# Substitutions in an antibody Fv against a DUF2007 domain-containing protein

The starting design was an antibody Fv modelled against a short helix, the following loop and neighbouring strands of a DUF2007 domain-containing protein from Bacteroidota. All structures and outcomes described here were computed predictions, not laboratory measurements.

Target sequence: MAADELIHIYSGSFLNAQFVANVLDENNIKCMVKDDYQNSIIAGWVSPGSENSVRVFVAKKDVEAAKEVIKNARD

Starting design: VH: EVQLVQSGAEVKKPGSSVKVSCKASGYTDNDYYSHWVRQAPGQSLEWIGYIDAAEGKTDYNQKFKNRATLTVDNPTNTAYMELSSLRSEDTAFYYCVNIYDAHDYWGQGTLVTVSS VL: DIQLTQSPSTLSASVGDRVTITCRASESVIDRGYNLLTWFQQKPGKAPKLLMYAATNLYSGVPSRFSGSGSGTEFTLTISSLQPDDFATYYCQQSRSNPISFGQGTKVEVK

Computed backbone of the complex, before any changes:
Amino acid sequence: MAADELIHIYSGSFLNAQFVANVLDENNIKCMVKDDYQNSIIAGWVSPGSENSVRVFVAKKDVEAAKEVIKNARD
Amino acid sequence: EVQLVQSGAEVKKPGSSVKVSCKASGYTDNDYYSHWVRQAPGQSLEWIGYIDAAEGKTDYNQKFKNRATLTVDNPTNTAYMELSSLRSEDTAFYYCVNIYDAHDYWGQGTLVTVSS
Amino acid sequence: DIQLTQSPSTLSASVGDRVTITCRASESVIDRGYNLLTWFQQKPGKAPKLLMYAATNLYSGVPSRFSGSGSGTEFTLTISSLQPDDFATYYCQQSRSNPISFGQGTKVEVK
């Protein structure tokens, strides 16, 4: 297991995931954003009913900080 | 390099359960969907369901909803399919198919034989 | 449930032949503008291999003699000039609706 394993912390629409990514960036937390719908189309297997397909990941060390930052921004 | 390795062939009696494992290697995150399909000898493929490894969400073919259970162990990137109340018509090759990074990765298949 | 019906079920062909396989869906497989229709190739004793995604797109590494067409409910896989490696069984698959489903298969065999 790599020390920099990426952990899923958020799924949503493109716009909502982008908002989350911007909030994390403003708080100096690096994240990765993936669009699972487009990737699933190319892979030939789309999960039926997958509407919140954009995902945000952070390093394992940042998970708790990221969750707190996201919670505070939504309040 | 990404690889999926499934557990070995099983011979089961009617009424029992089987649990097939599917271990992924070469992944850098848990952002994958693990689909399970089966193929009876000489027949087409039949979808059992999927599990979203990142969120833990499952969805099942209603045909299997009461008998199939899909799980993942994120630390080991290992997906599991358990099928209970086995019948002879459950005899098939069982495949895991991981959707990861815009690719479909297939396990080698696991033959499950159900005989009295 | 979306049923997929392939035709023919078996096809005898020679190397160099143009081969056409059809897949009909009982209802549309379109989701957000994409045809969620996939073609697989399977050889005996092996897992299926992805050939085409979203009905018309060639998957990476697949020879250009394969092509896909169609939209909505009717789809075609074409092999422009059959090669020895192409004798196999072909399946269409839809992932628009639960359950994900497959056609019954088309076996392409030596004439």
């Amino acid at each position: 297991m790599a020390a920099d394993e990426l952990i899923h912390i958020y799924s949503g629409s493109f716009l909502n995931a982008q908002f989350v990514a911007n909030v994390l960036d403003e708080n100096n937390i690096k994240c990765m954003v993936k669009d699972d719908y487009q990737n699933s189309i190319i892979a030939g297997w789309v999960s039926p009913g997958s509407e919140n397909s954009v995902r945000v990941f952070v390093a394992k060390k940042d998970v708790e900080a990221a969750k707190e930052v996201i919670k505070n921004a939504r309040d | 390099e990404v690889q999926l390795v499934q557990s070995g062939a099983e011979v089961k009696k009617p009424g029992s359960s089987v649990k097939v494992s599917c271990k992924a290697s070469g992944y850098t995150d848990n952002d994958y969907y693990s689909h399970w399909v089966r193929q009876a000898p000489g027949q087409s493929l039949e979808w059992i369901g999927y599990i979203d490894a990142a969120e833990g969400k499952t969805d099942y073919n209603q045909k299997f909803k009461n008998r199939a259970t899909l799980t993942v162990d994120n630390p080991t990137n290992t997906a599991y399919m358990e099928l209970s109340s086995l019948r002879s018509e459950d005899t098939a090759f069982y495949y895991c198919v991981n959707i990861y990074d815009a690719h479909d990765y297939w396990g080698q298949g696991t033959l499950v034989t159900v005989s009295s | 449930d979306i049923q997929l019906t392939q035709s023919p079920s078996t096809l005898s062909a020679s190397v160099g032949d143009r081969v056409t396989i059809t897949c009909r869906a009982s209802e549309s497989v379109i989701d957000r503008g994409y045809n969620l229709l996939t073609w697989f190739q399977q050889k005996p004793g092996k897992a299926p291999k992805l050939l085409m995604y979203a009905a018309t797109n060639l998957y990476s590494g697949v020879p250009s003699r394969f092509s896909g067409s169609g939209s909505g409910t009717e789809f075609t896989l074409t092999i422009s000039s059959l090669q020895p490696d192409d004798f196999a069984t072909y399946y269409c698959q839809q992932s628009r609706s639960n359950p994900i489903s497959f056609g019954q298969g088309t076996k392409v065999e030596v004439k």

The prefixes H: and L: mark the binder's heavy and light chains, and target residues have no prefix. Numbering is sequential along each chain and follows no antibody scheme.

Target Trp45 sat between the two chains, surrounded by residues including H:His35, H:Val37, H:Val97, H:Trp106, L:Phe40 and L:Phe102. Acidic residues of CDR-H1 and CDR-H2 formed salt bridges with Lys34 and Arg55. The light chain covered Tyr37, Ile41 and Ile42 on the helix and hydrogen-bonded to the loop backbone at Gly44 and Val46.

## 1. H:Lys57→Glu and H:Asp104→Glu

H:Lys57 in CDR-H2 had no stable target contact, while H:Asp104 in CDR-H3 rested against Trp45. The pair of substitutions read as a probable loss in predicted affinity, and the starting design remained the parent sequence.

H:Glu57 found no lasting partner, H:Glu104 hydrogen-bonded to Trp45, and H:Glu55 gained a hydrogen bond to His8. These contacts did not explain the loss.

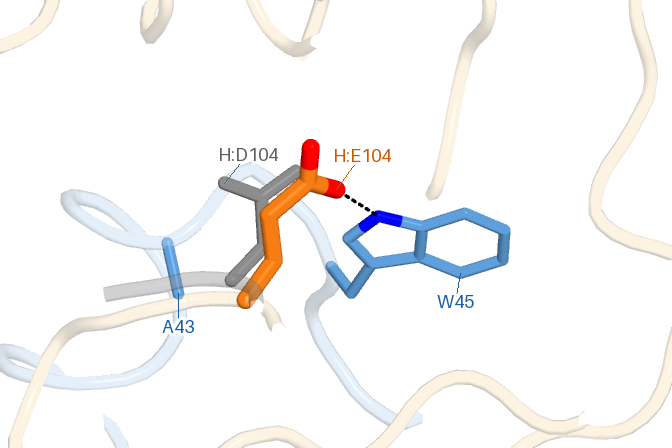
H:Asp104→Glu beside Ala43 and Trp45, with the old side chain gray, the new one orange and target residues blue. These views use one predicted model apiece and draw its polar contacts as dashes; the discussion ignores those that don't recur across predictions.

## 2. H:Ala54→Ile

In CDR-H2, H:Ala54 touched only His8. Carrying isoleucine there, the binder was predicted to attach more firmly, and this variant became the parent sequence.

H:Ile54 reached Arg55 and Phe57 as well as His8. Elsewhere, H:Asp101 gained a salt bridge with Lys34, and H:Glu55 stopped packing against His8. The larger nonpolar side chain probably filled space over the target's strands that alanine had left open.

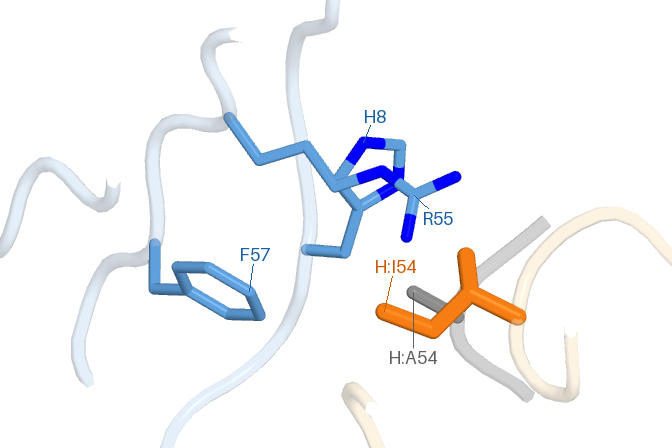
H:Ala54→Ile with target His8, Arg55 and Phe57.

## 3. H:His35→Val and L:Tyr34→Arg

H:His35 in CDR-H1 lay against Trp45, while L:Tyr34 in CDR-L1 contacted Tyr37 and Ile41 and hydrogen-bonded to Gln38. The prediction marked this variant as probably a far worse binder, and it was discarded.

No reliable bound arrangement emerged, so new contacts could not be assigned. Disruption of the Trp45 pocket or of the helix contacts was plausible, but this variant alone could not distinguish them.

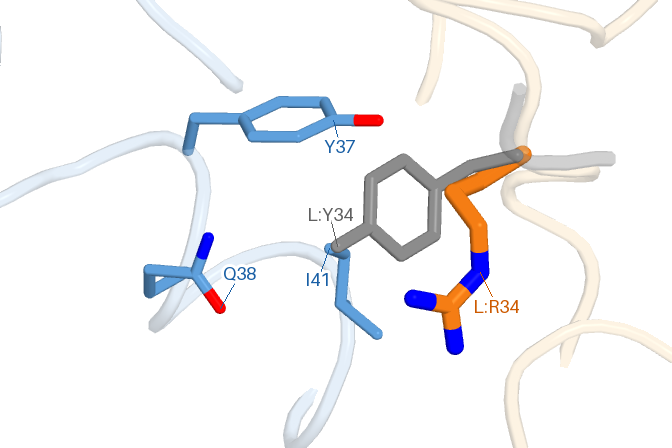
L:Tyr34→Arg with target Tyr37, Gln38 and Ile41.

## 4. H:Ile54→Arg and L:Ser97→Phe

H:Ile54 covered His8, Arg55 and Phe57, whereas L:Ser97 in CDR-L3 only grazed Pro48. When introduced into this binder, the substitutions were predicted to impair binding, and neither was kept.

H:Arg54 contacted only Arg55, bringing like charges together, and L:Phe97 remained peripheral. The salt bridge from H:Asp29 to Lys34 also disappeared. Repulsion and lost packing at H:54 offered a likely explanation, although that substitution was not tested alone.

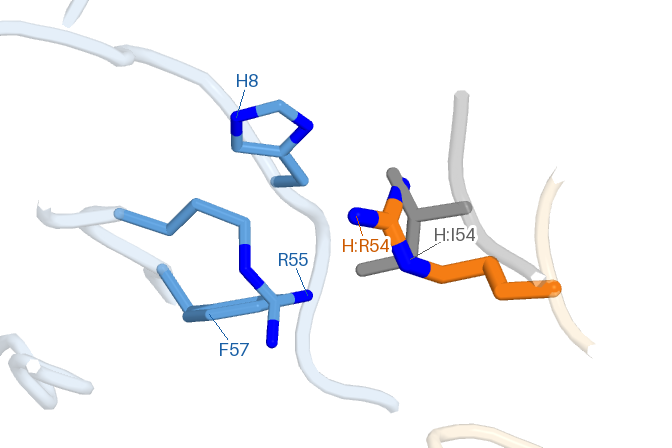
H:Ile54→Arg with target His8, Arg55 and Phe57.

## 5. H:Val97→Ile and L:Tyr53→Phe

H:Val97 in CDR-H3 lined the Trp45 pocket, and the framework residue L:Tyr53 lay on Ile41 and Ile42. The computed result suggested no real difference in affinity, so the parent sequence stood.

Both replacements preserved those contacts. The pocket apparently tolerated an extra carbon, and packing against the two target isoleucines seemed not to need the tyrosine hydroxyl.

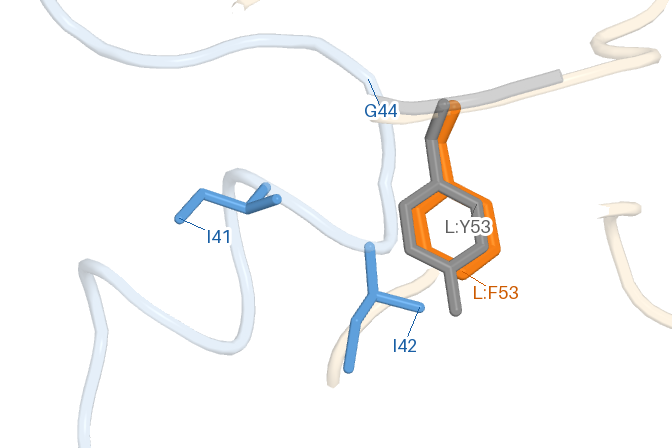
L:Tyr53→Phe with target Ile41, Ile42 and Gly44.

## 6. L:Tyr34→Arg

L:Tyr34, which contacted Tyr37, Gln38 and Ile41, was now replaced alone. With arginine there, the binder was expected to attach about as firmly as before, and the parent sequence was retained.

L:Arg34 lost Tyr37 but kept the Gln38 hydrogen bond and Ile41 packing, while H:Tyr50 gained contacts with Pro48. This tolerance implicated H:His35→Val, alone or in combination, in the large loss of variant 3.

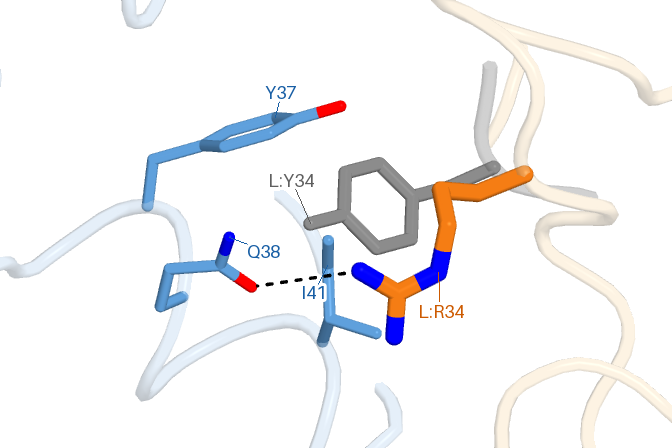
L:Tyr34→Arg with target Tyr37, Gln38 and Ile41.

## 7. H:Lys57→Thr

In the parent sequence, H:Lys57 made only glancing contact with Gly49. Modelling classed the substitution as probably neutral, and it was not carried forward.

H:Thr57 had no persistent target contact, consistent with a position at the edge of the interface where lysine contributed little.

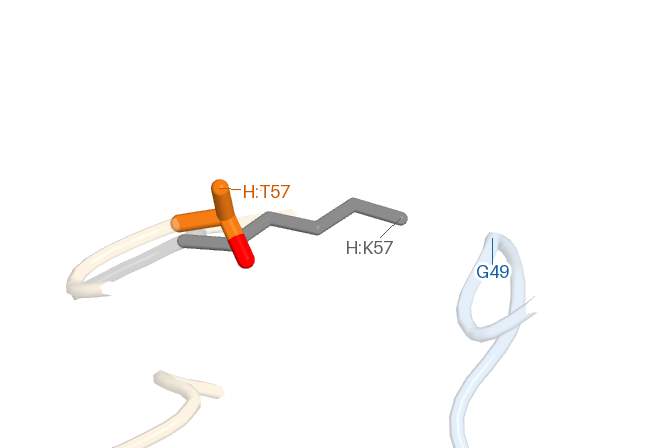
H:Lys57→Thr with target Gly49.

## 8. L:Asp31→Gln and L:Gln93→His

L:Asp31 in CDR-L1 hydrogen-bonded to Tyr37 through both backbone and side chain, and L:Gln93 in CDR-L3 bonded to the Gly44 backbone. Introduced together, the substitutions were predicted to improve binding, and both entered the parent sequence.

L:Gln31 packed against and hydrogen-bonded to Tyr37 and Glu51, while L:His93 exchanged the Gly44 bond for packing against Trp45. H:Tyr33 switched a hydrogen bond from Asp36 to Ser53, and L:Tyr34 lost contact with Tyr37. A neutral amide near acidic Glu51, another ring beside Trp45, or both may have helped.

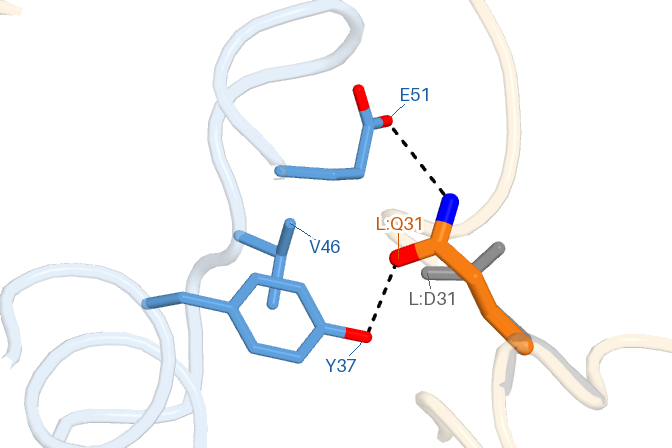
L:Asp31→Gln with target Tyr37, Val46 and Glu51.

## 9. H:Tyr50→Gln and L:Gln31→Ser

H:Tyr50 in CDR-H2 lay across Ser47 and Pro48 and hydrogen-bonded to the Pro48 backbone, while L:Gln31 engaged Tyr37 and Glu51. The prediction pointed to a probable loss in affinity, leaving the parent sequence unchanged.

H:Gln50 merely brushed the loop, and L:Ser31 held Tyr37 only through a backbone hydrogen bond. H:Asp31 also lost its salt bridge with Lys34. Both smaller side chains gave up packing, so either could have been responsible.

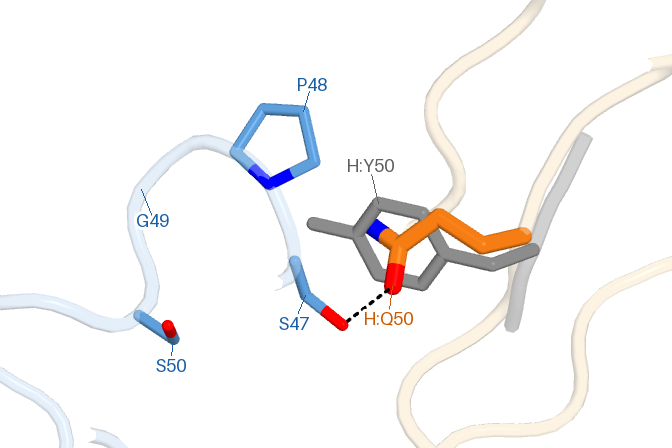
H:Tyr50→Gln with target Ser47, Pro48, Gly49 and Ser50.

## 10. H:Tyr50→Phe and H:Ala102→Tyr

H:Tyr50 supplied loop packing and a hydrogen bond to Pro48, and H:Ala102 in CDR-H3 touched Asn39 and Ile42. Carrying both substitutions, the binder was predicted to attach less firmly, and the variant was set aside.

H:Phe50 kept the packing without the hydrogen bond. H:Tyr102 retained both helix contacts and added a backbone hydrogen bond to Asn39, but the salt bridge from H:Asp101 to Lys34 and the bond from L:Gln31 to Glu51 were lost. The missing hydroxyl, or a bulky ring shifting CDR-H3, may have been the cause.

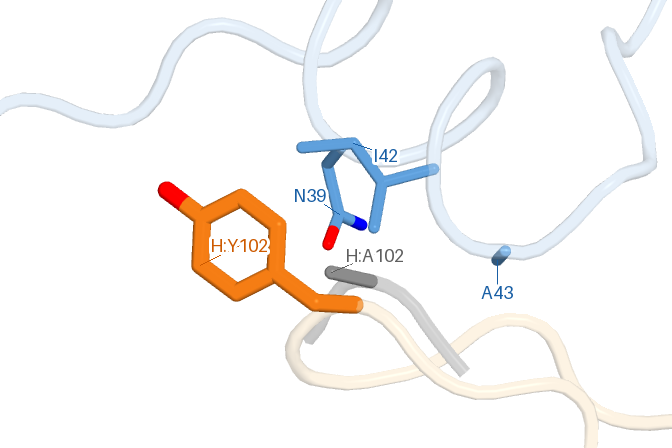
H:Ala102→Tyr with target Asn39, Ile42 and Ala43.

## 11. H:Asp52→Asn and H:Ile99→Tyr

H:Asp52 in CDR-H2 formed a salt bridge with Arg55, and H:Ile99 in CDR-H3 contacted Ser40 and Trp45. The variant was modelled as probably a much worse binder and was not retained.

H:Asn52 had no stable partner, while H:Tyr99 lay along Asp36, Asn39, Ser40 and Ala43 and no longer packed against Trp45. H:Asp29 also lost its salt bridge with Lys34. Weaker charge pairing and a less complete Trp45 pocket were both plausible causes, and their effects could not be separated.

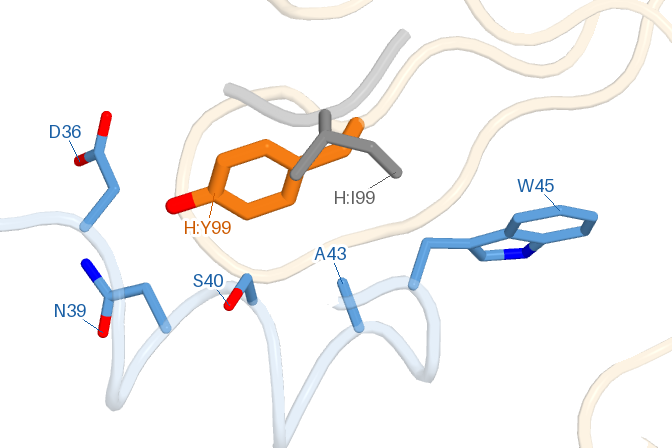
H:Ile99→Tyr with target Asp36, Asn39, Ser40, Ala43 and Trp45.

## 12. L:Tyr34→Gln

At this stage L:Tyr34 hydrogen-bonded to Gln38 and leaned on Ile41. When introduced here, glutamine had essentially no effect on predicted binding, and the parent sequence kept tyrosine.

L:Gln34 maintained only the Ile41 contact. The Gln38 bond therefore seemed dispensable, and tyrosine, arginine and glutamine could each reach Ile41.

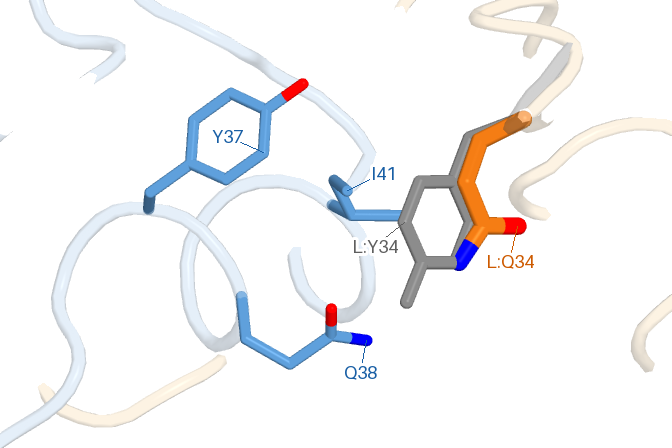
L:Tyr34→Gln with target Tyr37, Gln38 and Ile41.

## 13. H:Ile99→Leu

H:Ile99, which touched Ser40 and Trp45, was exchanged for its isomer. This probably made no real difference to computed affinity, and the substitution was not adopted.

H:Leu99 lost Ser40 but stayed against Trp45, suggesting that aliphatic contact with the indole ring mattered more than the side chain's branching.

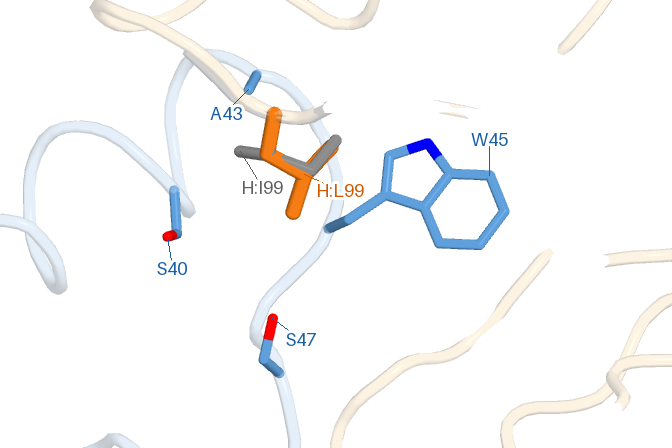
H:Ile99→Leu with target Ser40, Ala43, Trp45 and Ser47.

## 14. H:Glu55→Asp

H:Glu55 in CDR-H2 hydrogen-bonded to Ser11 and formed a salt bridge with Arg55. Carrying the shorter acid, the binder was expected to attach with about equal firmness, and the parent sequence was unchanged.

H:Asp55 held neither contact, while L:Tyr34 regained Tyr37. The lost salt bridge may have been redundant, since other binder acids also paired with Arg55.

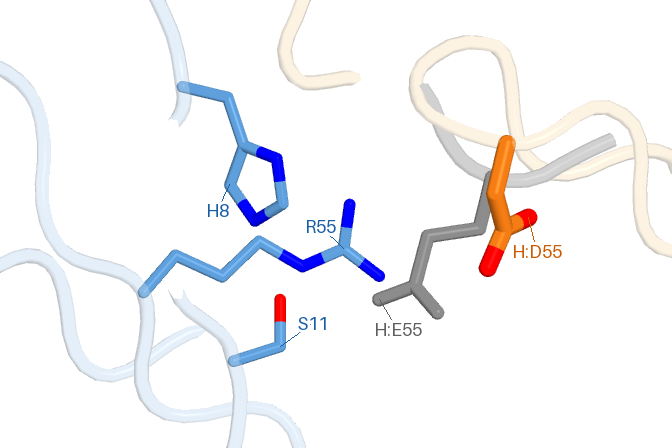
H:Glu55→Asp with target His8, Ser11 and Arg55.

## 15. H:Ala102→Gln and H:Asp104→Asn

In CDR-H3, H:Ala102 contacted Asn39 and Ile42, and H:Asp104 bordered Trp45. The prediction marked this variant as probably a better binder, and both substitutions were kept.

H:Gln102 preserved the packing and added a hydrogen bond to Asn39, while H:Asn104 bonded to the Ala43 backbone. H:His35 gained a hydrogen bond to Trp45, and L:Leu50 lost contact with Ala43. The gain may have reflected the new bonds to the helix or the removal of charge beside the pocket, but neither substitution could be credited alone.

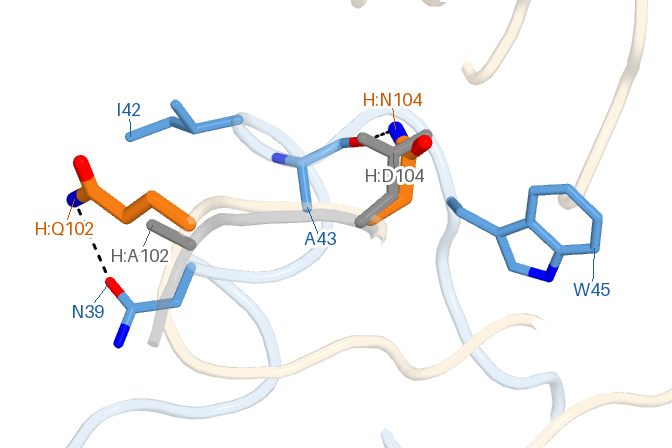
H:Ala102→Gln and H:Asp104→Asn with target Asn39, Ile42, Ala43 and Trp45.

## Final design and target preferences

Variant 15 was the best overall, with a confidently modelled interface and far better predicted binding than the starting design. It carried H:Ala54→Ile, H:Ala102→Gln, H:Asp104→Asn, L:Asp31→Gln and L:Gln93→His.

Final design: VH: EVQLVQSGAEVKKPGSSVKVSCKASGYTDNDYYSHWVRQAPGQSLEWIGYIDAIEGKTDYNQKFKNRATLTVDNPTNTAYMELSSLRSEDTAFYYCVNIYDQHNYWGQGTLVTVSS VL: DIQLTQSPSTLSASVGDRVTITCRASESVIQRGYNLLTWFQQKPGKAPKLLMYAATNLYSGVPSRFSGSGSGTEFTLTISSLQPDDFATYYCHQSRSNPISFGQGTKVEVK

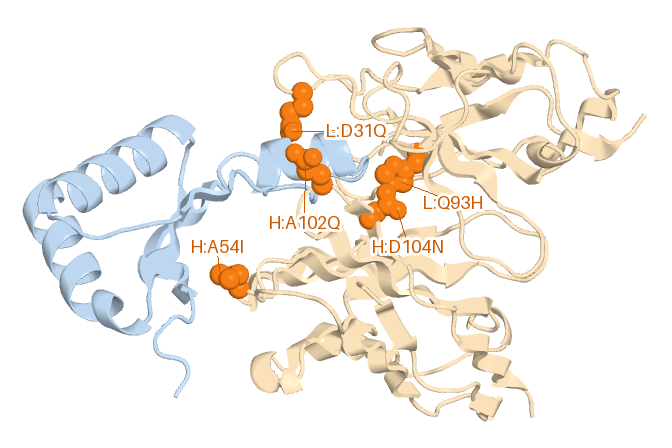
The final complex, with the target pale blue, the binder pale orange and side chains that differ from the start as orange spheres.

The predictions favored enclosing Trp45 in aromatic and aliphatic side chains, with histidine retained at H:35 and isoleucine or leucine at H:99. Over the strands, they favored isoleucine at H:54, flanked by acids at H:29, H:31, H:52 and H:101 that paired with Lys34 or Arg55. Along the helix and loop, the preferred design kept H:Tyr50 and placed neutral amides at L:31, H:102 and H:104 and histidine at L:93, although this evidence came from paired substitutions.

H:Glu55→Asp, H:Lys57→Thr, arginine or glutamine at L:34, and the conservative pair at H:97 and L:53 made little predicted difference. The predictions most strongly disfavored variants with valine at H:35, or with H:Asp52 neutralized alongside tyrosine at H:99. Again on paired evidence, they also argued against positive charge at H:54 beside Arg55, replacement of H:Tyr50, serine at L:31, a bulky ring at H:102, and glutamates at H:57 and H:104 together.